Interviewer: The target is a MarR family DNA-binding transcriptional regulator from Anaerovirgula multivorans.

Target sequence: MNLPKKPIRNLRLYIVVKAFYPCSIISFTPKTGIITGKYLKFKKIFKISIDTSLISNYNENMKTNTIISLISTIRERAHKFIMREMKERNIKGLVTSHGDILVALFKEQVLTMKDIANRIEKDKSTVTALVDKLIDIGYIKKEKDPSDNRVILVMLTEEGKKLQSNFEEISNALLSTVYKGFSEGEKEILIKSLNKIKENF

Starting nanobody, numbered sequentially like the target: QVQLVESGGGLVQPGRSLRLSCAASGYTYGFNYMAWYRQAPGKQRELVASILGSGRINYADSVKGRFTISRDNGKNTVYLQMNSLKPEDTAVYYCNVAFNEYWGQGTQVTVSS

Here is the predicted structure of the unmutated complex.
Amino acid sequence: MNLPKKPIRNLRLYIVVKAFYPCSIISFTPKTGIITGKYLKFKKIFKISIDTSLISNYNENMKTNTIISLISTIRERAHKFIMREMKERNIKGLVTSHGDILVALFKEQVLTMKDIANRIEKDKSTVTALVDKLIDIGYIKKEKDPSDNRVILVMLTEEGKKLQSNFEEISNALLSTVYKGFSEGEKEILIKSLNKIKENF
Amino acid sequence: QVQLVESGGGLVQPGRSLRLSCAASGYTYGFNYMAWYRQAPGKQRELVASILGSGRINYADSVKGRFTISRDNGKNTVYLQMNSLKPEDTAVYYCNVAFNEYWGQGTQVTVSS
Repeated sequence: MNLPKKPIRNLRLYIVVKAFYPCSIISFTPKTGIITGKYLKFKKIFKISIDTSLISNYNENMKTNTIISLISTIRERAHKFIMREMKERNIKGLVTSHGDILVALFKEQVLTMKDIANRIEKDKSTVTALVDKLIDIGYIKKEKDPSDNRVILVMLTEEGKKLQSNFEEISNALLSTVYKGFSEGEKEILIKSLNKIKENF
Repeated sequence: QVQLVESGGGLVQPGRSLRLSCAASGYTYGFNYMAWYRQAPGKQRELVASILGSGRINYADSVKGRFTISRDNGKNTVYLQMNSLKPEDTAVYYCNVAFNEYWGQGTQVTVSS
């Protein structure tokens, strides 16, 4: 069985090969220009050879086509980084969205449930679950507004306030990691470009 | 260190107006919750009005229609416009930010003929 030695990392080449060779496993060997795949239903292997200059041109175009995959990968790695940093500081049982709520409260001190939903861009049911967890752990509390029992105010407990320096440290460590090897000019260009992409949607 | 500076209290006749101001300093960000409380002699401190950064406002029933709370986020300041003052409005008025976390020293309002 000639299984692929290296998985195909070029999305356009993968899509093109999948369109002509409907299989689940495809590999590309750049040195030889050989693509190998396995037809799932028929347990059959195909092998084709392509011009390496064609692959080089295709790969150059595919670099810019990876933008969404790249953003997703960066987000996932940042998420794992934050979770590790929280674990090292004995901040347990939380996901990063809990951290987003705490950071908003460090900044603004008191928020309604609606304020929280807007700050972290989550729906009401998700916010309720996140808030309930933070209450159960003892980092935040709810109080009713004395003049309007329909208004619920969310704020930090004394234990929750103690976390502020930890979350500031985590944020600083994350940004240091993100910007490693960047000049100030490169940071400025990066942020400008990312904002431009955001505004297209 | 958070500091709250209240001003605008005094002695006035019934039916007159006063405007209280409270400027907050010593915090990098603005405060989302800002409020006025009052404590009359022999009574517990009670909420008069509260305002959130979103613009949501709450009033005690006893002051609705007469008092107006407002804020200037650029100056980190909360105001209480008190119109049609009554003798029962006589109290020490306290500025509060961050929901019971930070308090001003209080300003006396006395409504008497």

Designer: All structures and binding effects here are predictions from modelled interfaces, not measurements.

Interviewer: What does Gly30Arg + Gly55Ser + Arg56His + Phe99Met do?

Designer: It scores below the starting design, which remains the baseline. In CDR2, His56 trades arginine's salt bridge with target Asp148 for a hydrogen bond to Asp145. In CDR3, Met99 keeps most of phenylalanine's packing but loses target Glu143. Arg30 only grazes the target, and Ser55 has no steady contact. Either loss could matter.

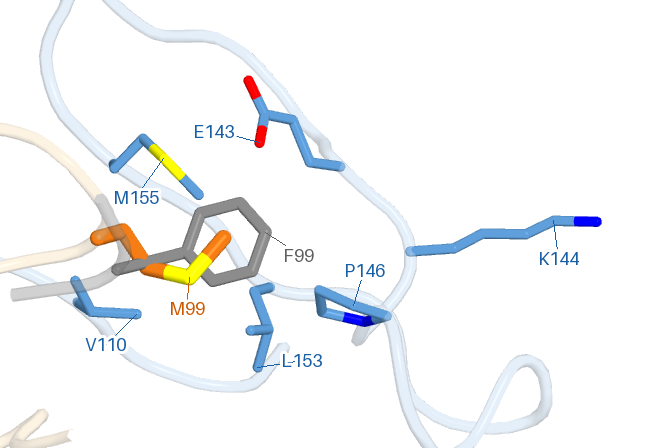
Phe99Met near target Val110, Glu143, Pro146, Leu153 and Met155, with the old side chain gray, the new one orange and target residues blue. Throughout, dashed lines are the polar contacts of just the one model drawn; the description keeps to bonds found in a majority of the models.

Interviewer: And Tyr29Asp + Phe31Lys + Asn32His, in CDR1?

Designer: That scores far below the baseline, with no reliable binding pose. The original Tyr29 and Phe31 rest against target Lys107 and Gln109, while Asn32 hydrogen-bonds to Asp115 and the Val110 backbone. Exchanging two aromatic rings for charges may undermine this loop's fit.

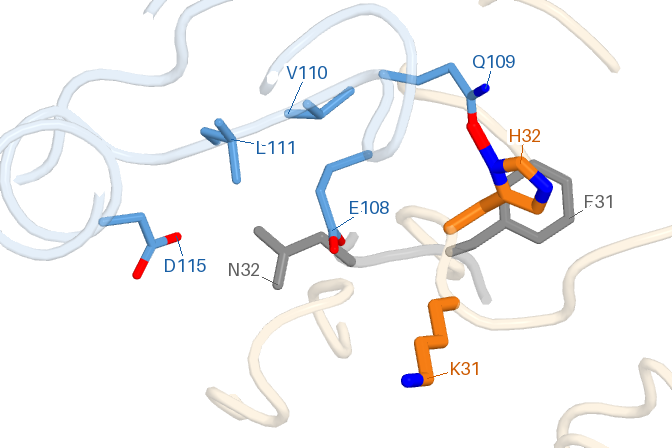
Asn32His and Phe31Lys near target Gln109, Val110 and Asp115.

Interviewer: How about Tyr27Arg + Tyr29Asp + Tyr33Gly?

Designer: It underperforms badly in silico, again without a trustworthy pose. CDR1 gives up Tyr27, which hydrogen-bonds to target Gln109 and the Phe106 and Lys107 backbone, and Tyr33, which covers target Val110 and Leu153. Both poorly placed variants share Tyr29Asp, making it a suspect.

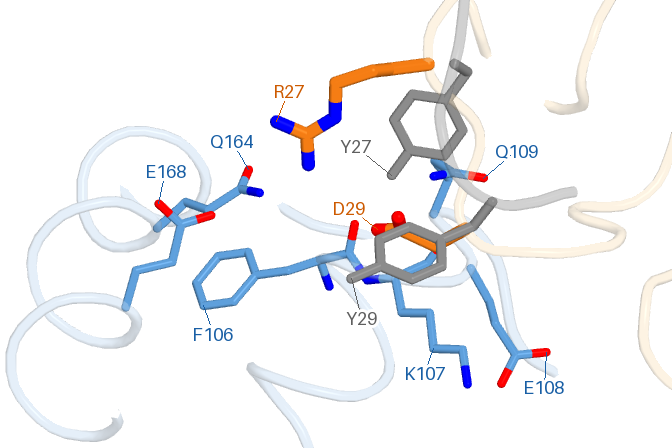
Tyr27Arg and Tyr29Asp, overlaid on the baseline pose near target Phe106, Lys107 and Gln109.

Interviewer: What happens with Tyr27Ser + Leu52Phe + Ser54Lys + Arg56Phe?

Designer: The modelled interface deteriorates. In CDR2, Phe52 gains packing on target Val110, Leu111, Thr112 and Leu153, but Phe56 loses arginine's salt bridge and, like Lys54, finds no steady partner. Ser27 retains only a hydrogen bond to target Gln109. The added packing apparently cannot offset the losses.

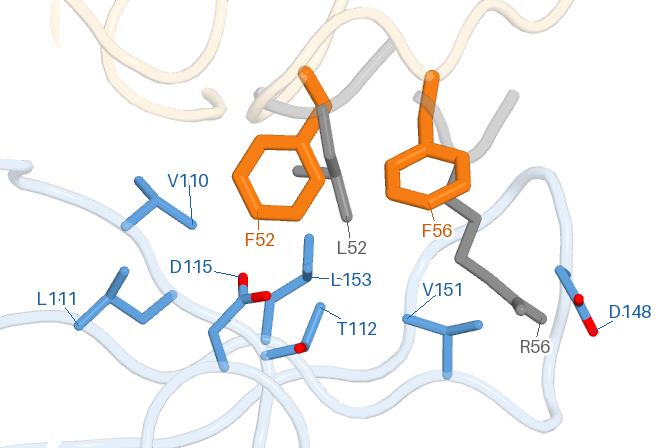
Leu52Phe and Arg56Phe near target Val110, Thr112, Asp148 and Leu153.

Interviewer: What about Tyr27Leu alone?

Designer: It scores level with the baseline and is not kept. Leucine still lies against target Gln109 but makes none of tyrosine's hydrogen bonds, so those bonds seem dispensable while the packing remains.

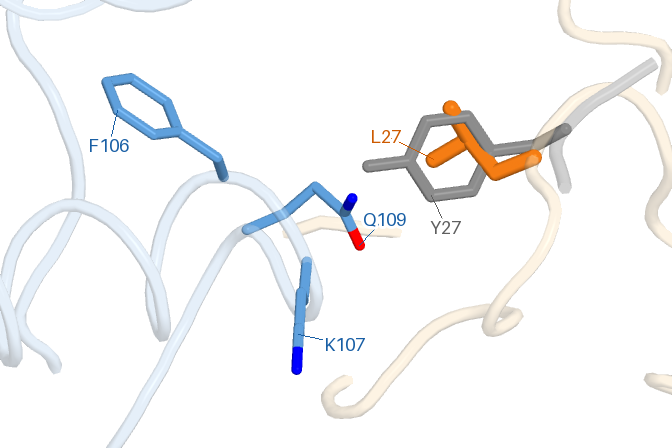
Tyr27Leu near target Phe106, Lys107 and Gln109.

Interviewer: And Tyr33Trp?

Designer: This is predicted to bind better and becomes the baseline. The larger ring keeps contact with target Val110 and Leu153 and extends to Asp145. Covering more of this partly hydrophobic surface plausibly outweighs the hydrogen bonds lost elsewhere, from binder Tyr27 and Ser50.

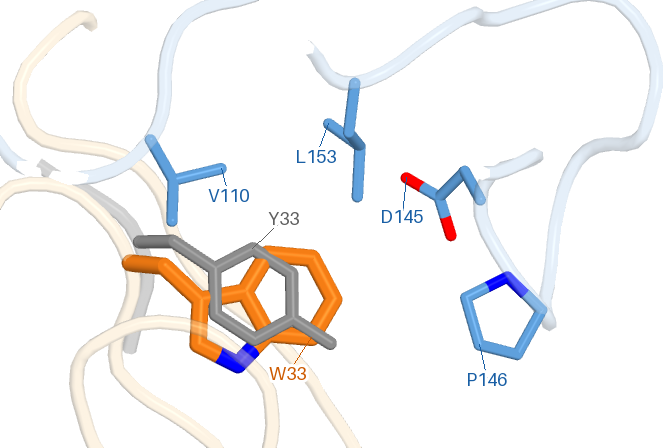
Tyr33Trp near target Val110, Asp145, Pro146 and Leu153.

Interviewer: What does the substitution Tyr29Val do?

Designer: It is computed to be strongly unfavorable, and the pose becomes uncertain. Tyrosine lies against target Lys107, whose long side chain offers a ring a good surface. Valine is hydrophobic too, but probably too short to replace it.

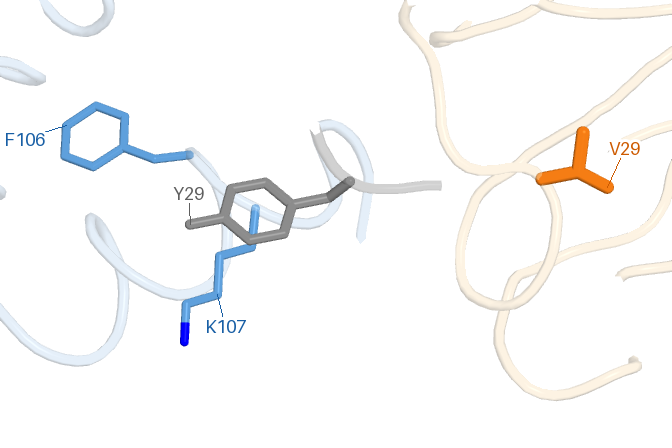
Tyr29Val, overlaid on the baseline pose near target Phe106 and Lys107.

Interviewer: And its neighbor, with Gly30Leu?

Designer: That is predicted to bind much worse. In the baseline, Gly30 makes a backbone hydrogen bond to target Gln109. Leucine loses it and merely brushes target Lys107 and Glu108, while binder Tyr27 also loses hydrogen bonds. The bulky side chain may shift CDR1 out of position.

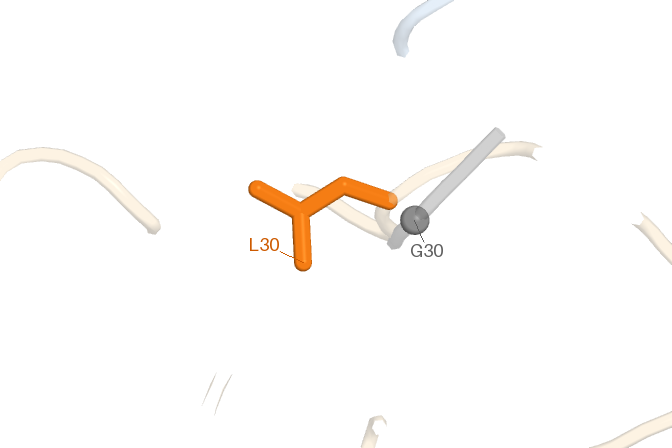
Gly30Leu, with no target residue close enough to be drawn.

Interviewer: How does Gly30Pro + Ser50Gln + Ala98Met fare?

Designer: It underperforms the baseline in silico. Pro30 preserves the backbone bond to target Gln109, and Met98 in CDR3 touches that residue as alanine does. In CDR2, the longer Gln50 hydrogen-bonds to target Asp145 and Ser147. However, binder Tyr27 loses its hydrogen bond to Gln109 and Phe31 its packing there. These mixed changes do not clearly explain the decline.

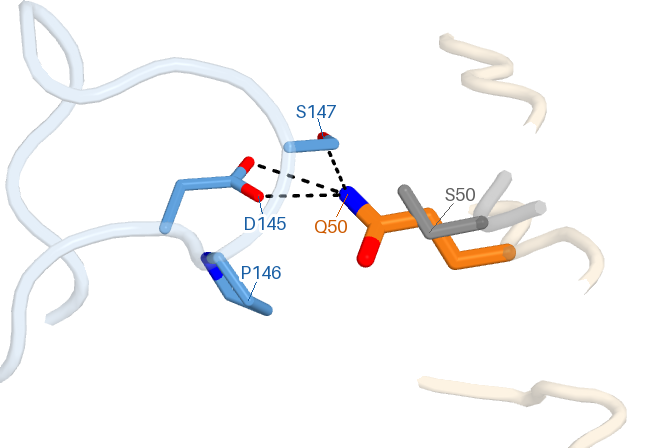
Ser50Gln near target Asp145, Pro146 and Ser147.

Interviewer: What about Gly30Pro + Ser54Val + Phe99Leu?

Designer: The modelled interface improves, and all three substitutions join the baseline. Pro30 holds the bond to target Gln109 and may stiffen CDR1. Leu99 leaves target Val110 but still covers Glu143, Pro146, Leu153 and Met155, while Val54 makes no steady contact. Binder Tyr29, Trp33 and Leu52 gain packing on target Phe106, Pro146 and Val110, respectively. That suggests a closer overall fit, though no single substitution can be credited.

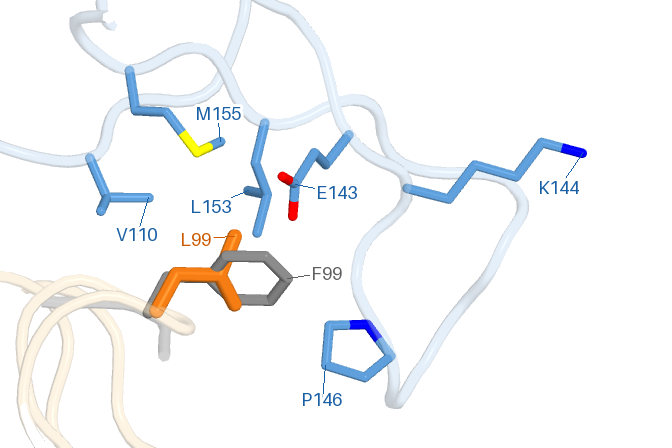
Phe99Leu near target Val110, Glu143, Pro146, Leu153 and Met155.

Interviewer: And Tyr29Arg + Pro30Val + Glu101Tyr?

Designer: It scores well below the baseline, by a large margin. Arg29 still touches target Lys107 and forms a salt bridge with Glu168, but loses Phe106. Val30 keeps the backbone bond. In CDR3, Tyr101 exchanges the salt bridge with target Lys161 for packing on it and a hydrogen bond to the Leu156 backbone. Losing the ring at position 29 is a plausible cause, given the other replacements there.

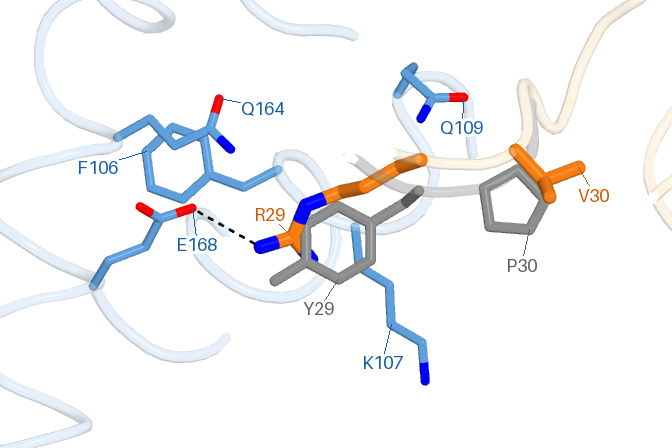
Tyr29Arg and Pro30Val near target Phe106, Lys107, Gln109 and Glu168.

Interviewer: What comes of Trp33Tyr + Ser50Gln + Gly55Asp + Ala98Met?

Designer: It outperforms the baseline in silico and replaces it. The restored Tyr33 touches only target Val110, while Gln50 hydrogen-bonds to Asp145 and Ser147. Met98 rests on target Gln109, and Asp55 has no steady partner. Binder Arg56 and Glu101 gain salt bridges with target Asp115 and Lys141, and binder Asn32 bonds to the Gln109 backbone. Gln50 and Met98 also appear in an earlier, unfavorable step, so context seems to matter. Perhaps the smaller ring leaves glutamine more room beside target Asp145.

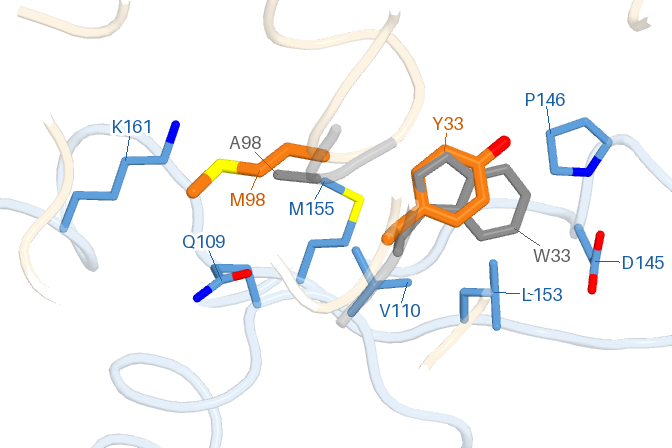
Trp33Tyr and Ala98Met near target Gln109, Val110, Asp145 and Leu153.

Interviewer: How about Pro30Arg + Phe31Ile + Met98Asn?

Designer: The modelled interface deteriorates sharply. Arg30 loses the backbone bond to target Gln109, and Ile31 lacks even phenylalanine's light contact there. Asn98 touches target Gln109 and Val110, but binder Tyr27 and Tyr29 lose their packing. As with leucine at position 30, a bulky side chain may be displacing CDR1.

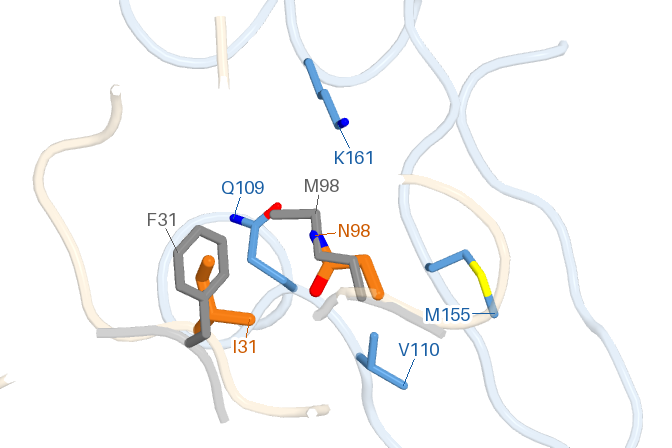
Met98Asn and Phe31Ile near target Gln109 and Val110.

Interviewer: And Asn32Tyr by itself?

Designer: That is computed to be unfavorable. Tyrosine reaches target Leu111 and hydrogen-bonds to Arg119, but gives up asparagine's side-chain bonds to the Gln109 and Val110 backbone. Binder Leu52 also loses contact with Val110. A small amide seems better suited to this exposed loop backbone than a long ring.

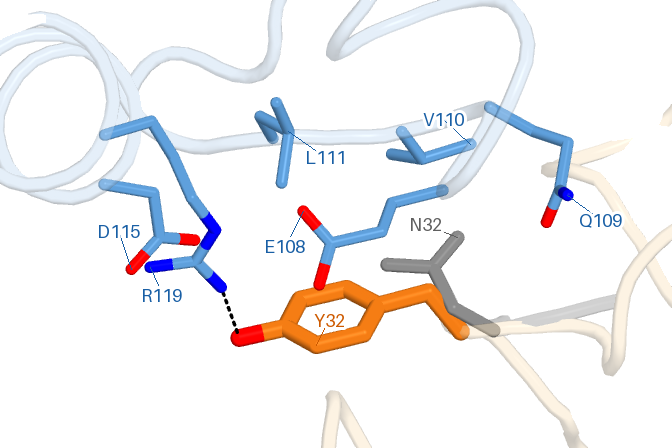
Asn32Tyr near target Gln109, Val110, Leu111 and Arg119.

Interviewer: What does Arg56Tyr + Leu99Phe + Glu101Trp do?

Designer: It is predicted to bind worse. Tyr56 swaps the salt bridge with target Asp115 for a hydrogen bond to Asp145 and packing on it and Val151. Trp101 lies against target Glu158 and Lys161 but forfeits the bridges to Lys141 and Lys161. Phe99 touches the same residues as leucine, while framework Leu47 leaves target Pro146 and Ser147. The rings probably fail to compensate for the lost charge pairs.

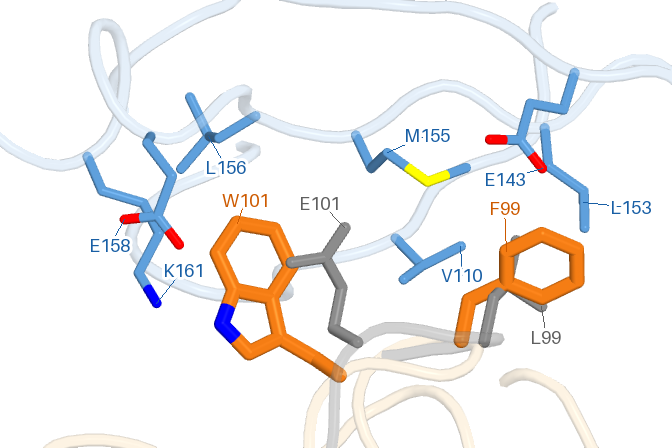
Leu99Phe and Glu101Trp near target Leu153, Met155, Glu158 and Lys161.

Interviewer: Which design comes out best overall?

Designer: The one carrying Gly30Pro + Ser50Gln + Ser54Val + Gly55Asp + Ala98Met + Phe99Leu, with Tyr33 restored. It scores far above the start, and its interface is predicted with confidence.

Its sequence is: QVQLVESGGGLVQPGRSLRLSCAASGYTYPFNYMAWYRQAPGKQRELVAQILGVDRINYADSVKGRFTISRDNGKNTVYLQMNSLKPEDTAVYYCNVMLNEYWGQGTQVTVSS

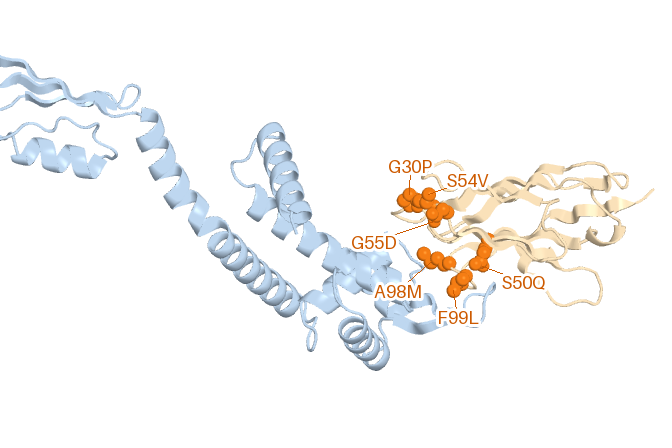
The whole final complex, with the target pale blue, the binder pale orange and side chains that differ from the start as orange spheres.

Interviewer: So what does this target want from a binder?

Designer: The predictions favor a CDR1 fitted closely to target Phe106 through Val110. That means tyrosine at binder position 29, proline or glycine at 30 to present the backbone to Gln109, and asparagine at 32 to bond with the target's backbone. Position 27 accepts leucine or tyrosine. Position 33 suits an aromatic ring over target Val110, with the preferred size apparently depending on its neighbors.

They also favor a hydrophobic side chain at binder position 99 over target Pro146, Leu153 and Met155, with polar partners around it. In the best design, binder Gln50 and Asn58 meet the target's Asp145 to Ser147 loop, Arg56 pairs with target Asp115, and Glu101 pairs with target Lys141 and Lys161. Support for these comes from combined substitutions, so it is less certain.

The predictions argue against replacing Tyr29 with a short or charged residue, placing leucine or arginine at 30, or enlarging Asn32. Variants that give up the charges at 56 or 101 also score lower, even when they gain other contacts.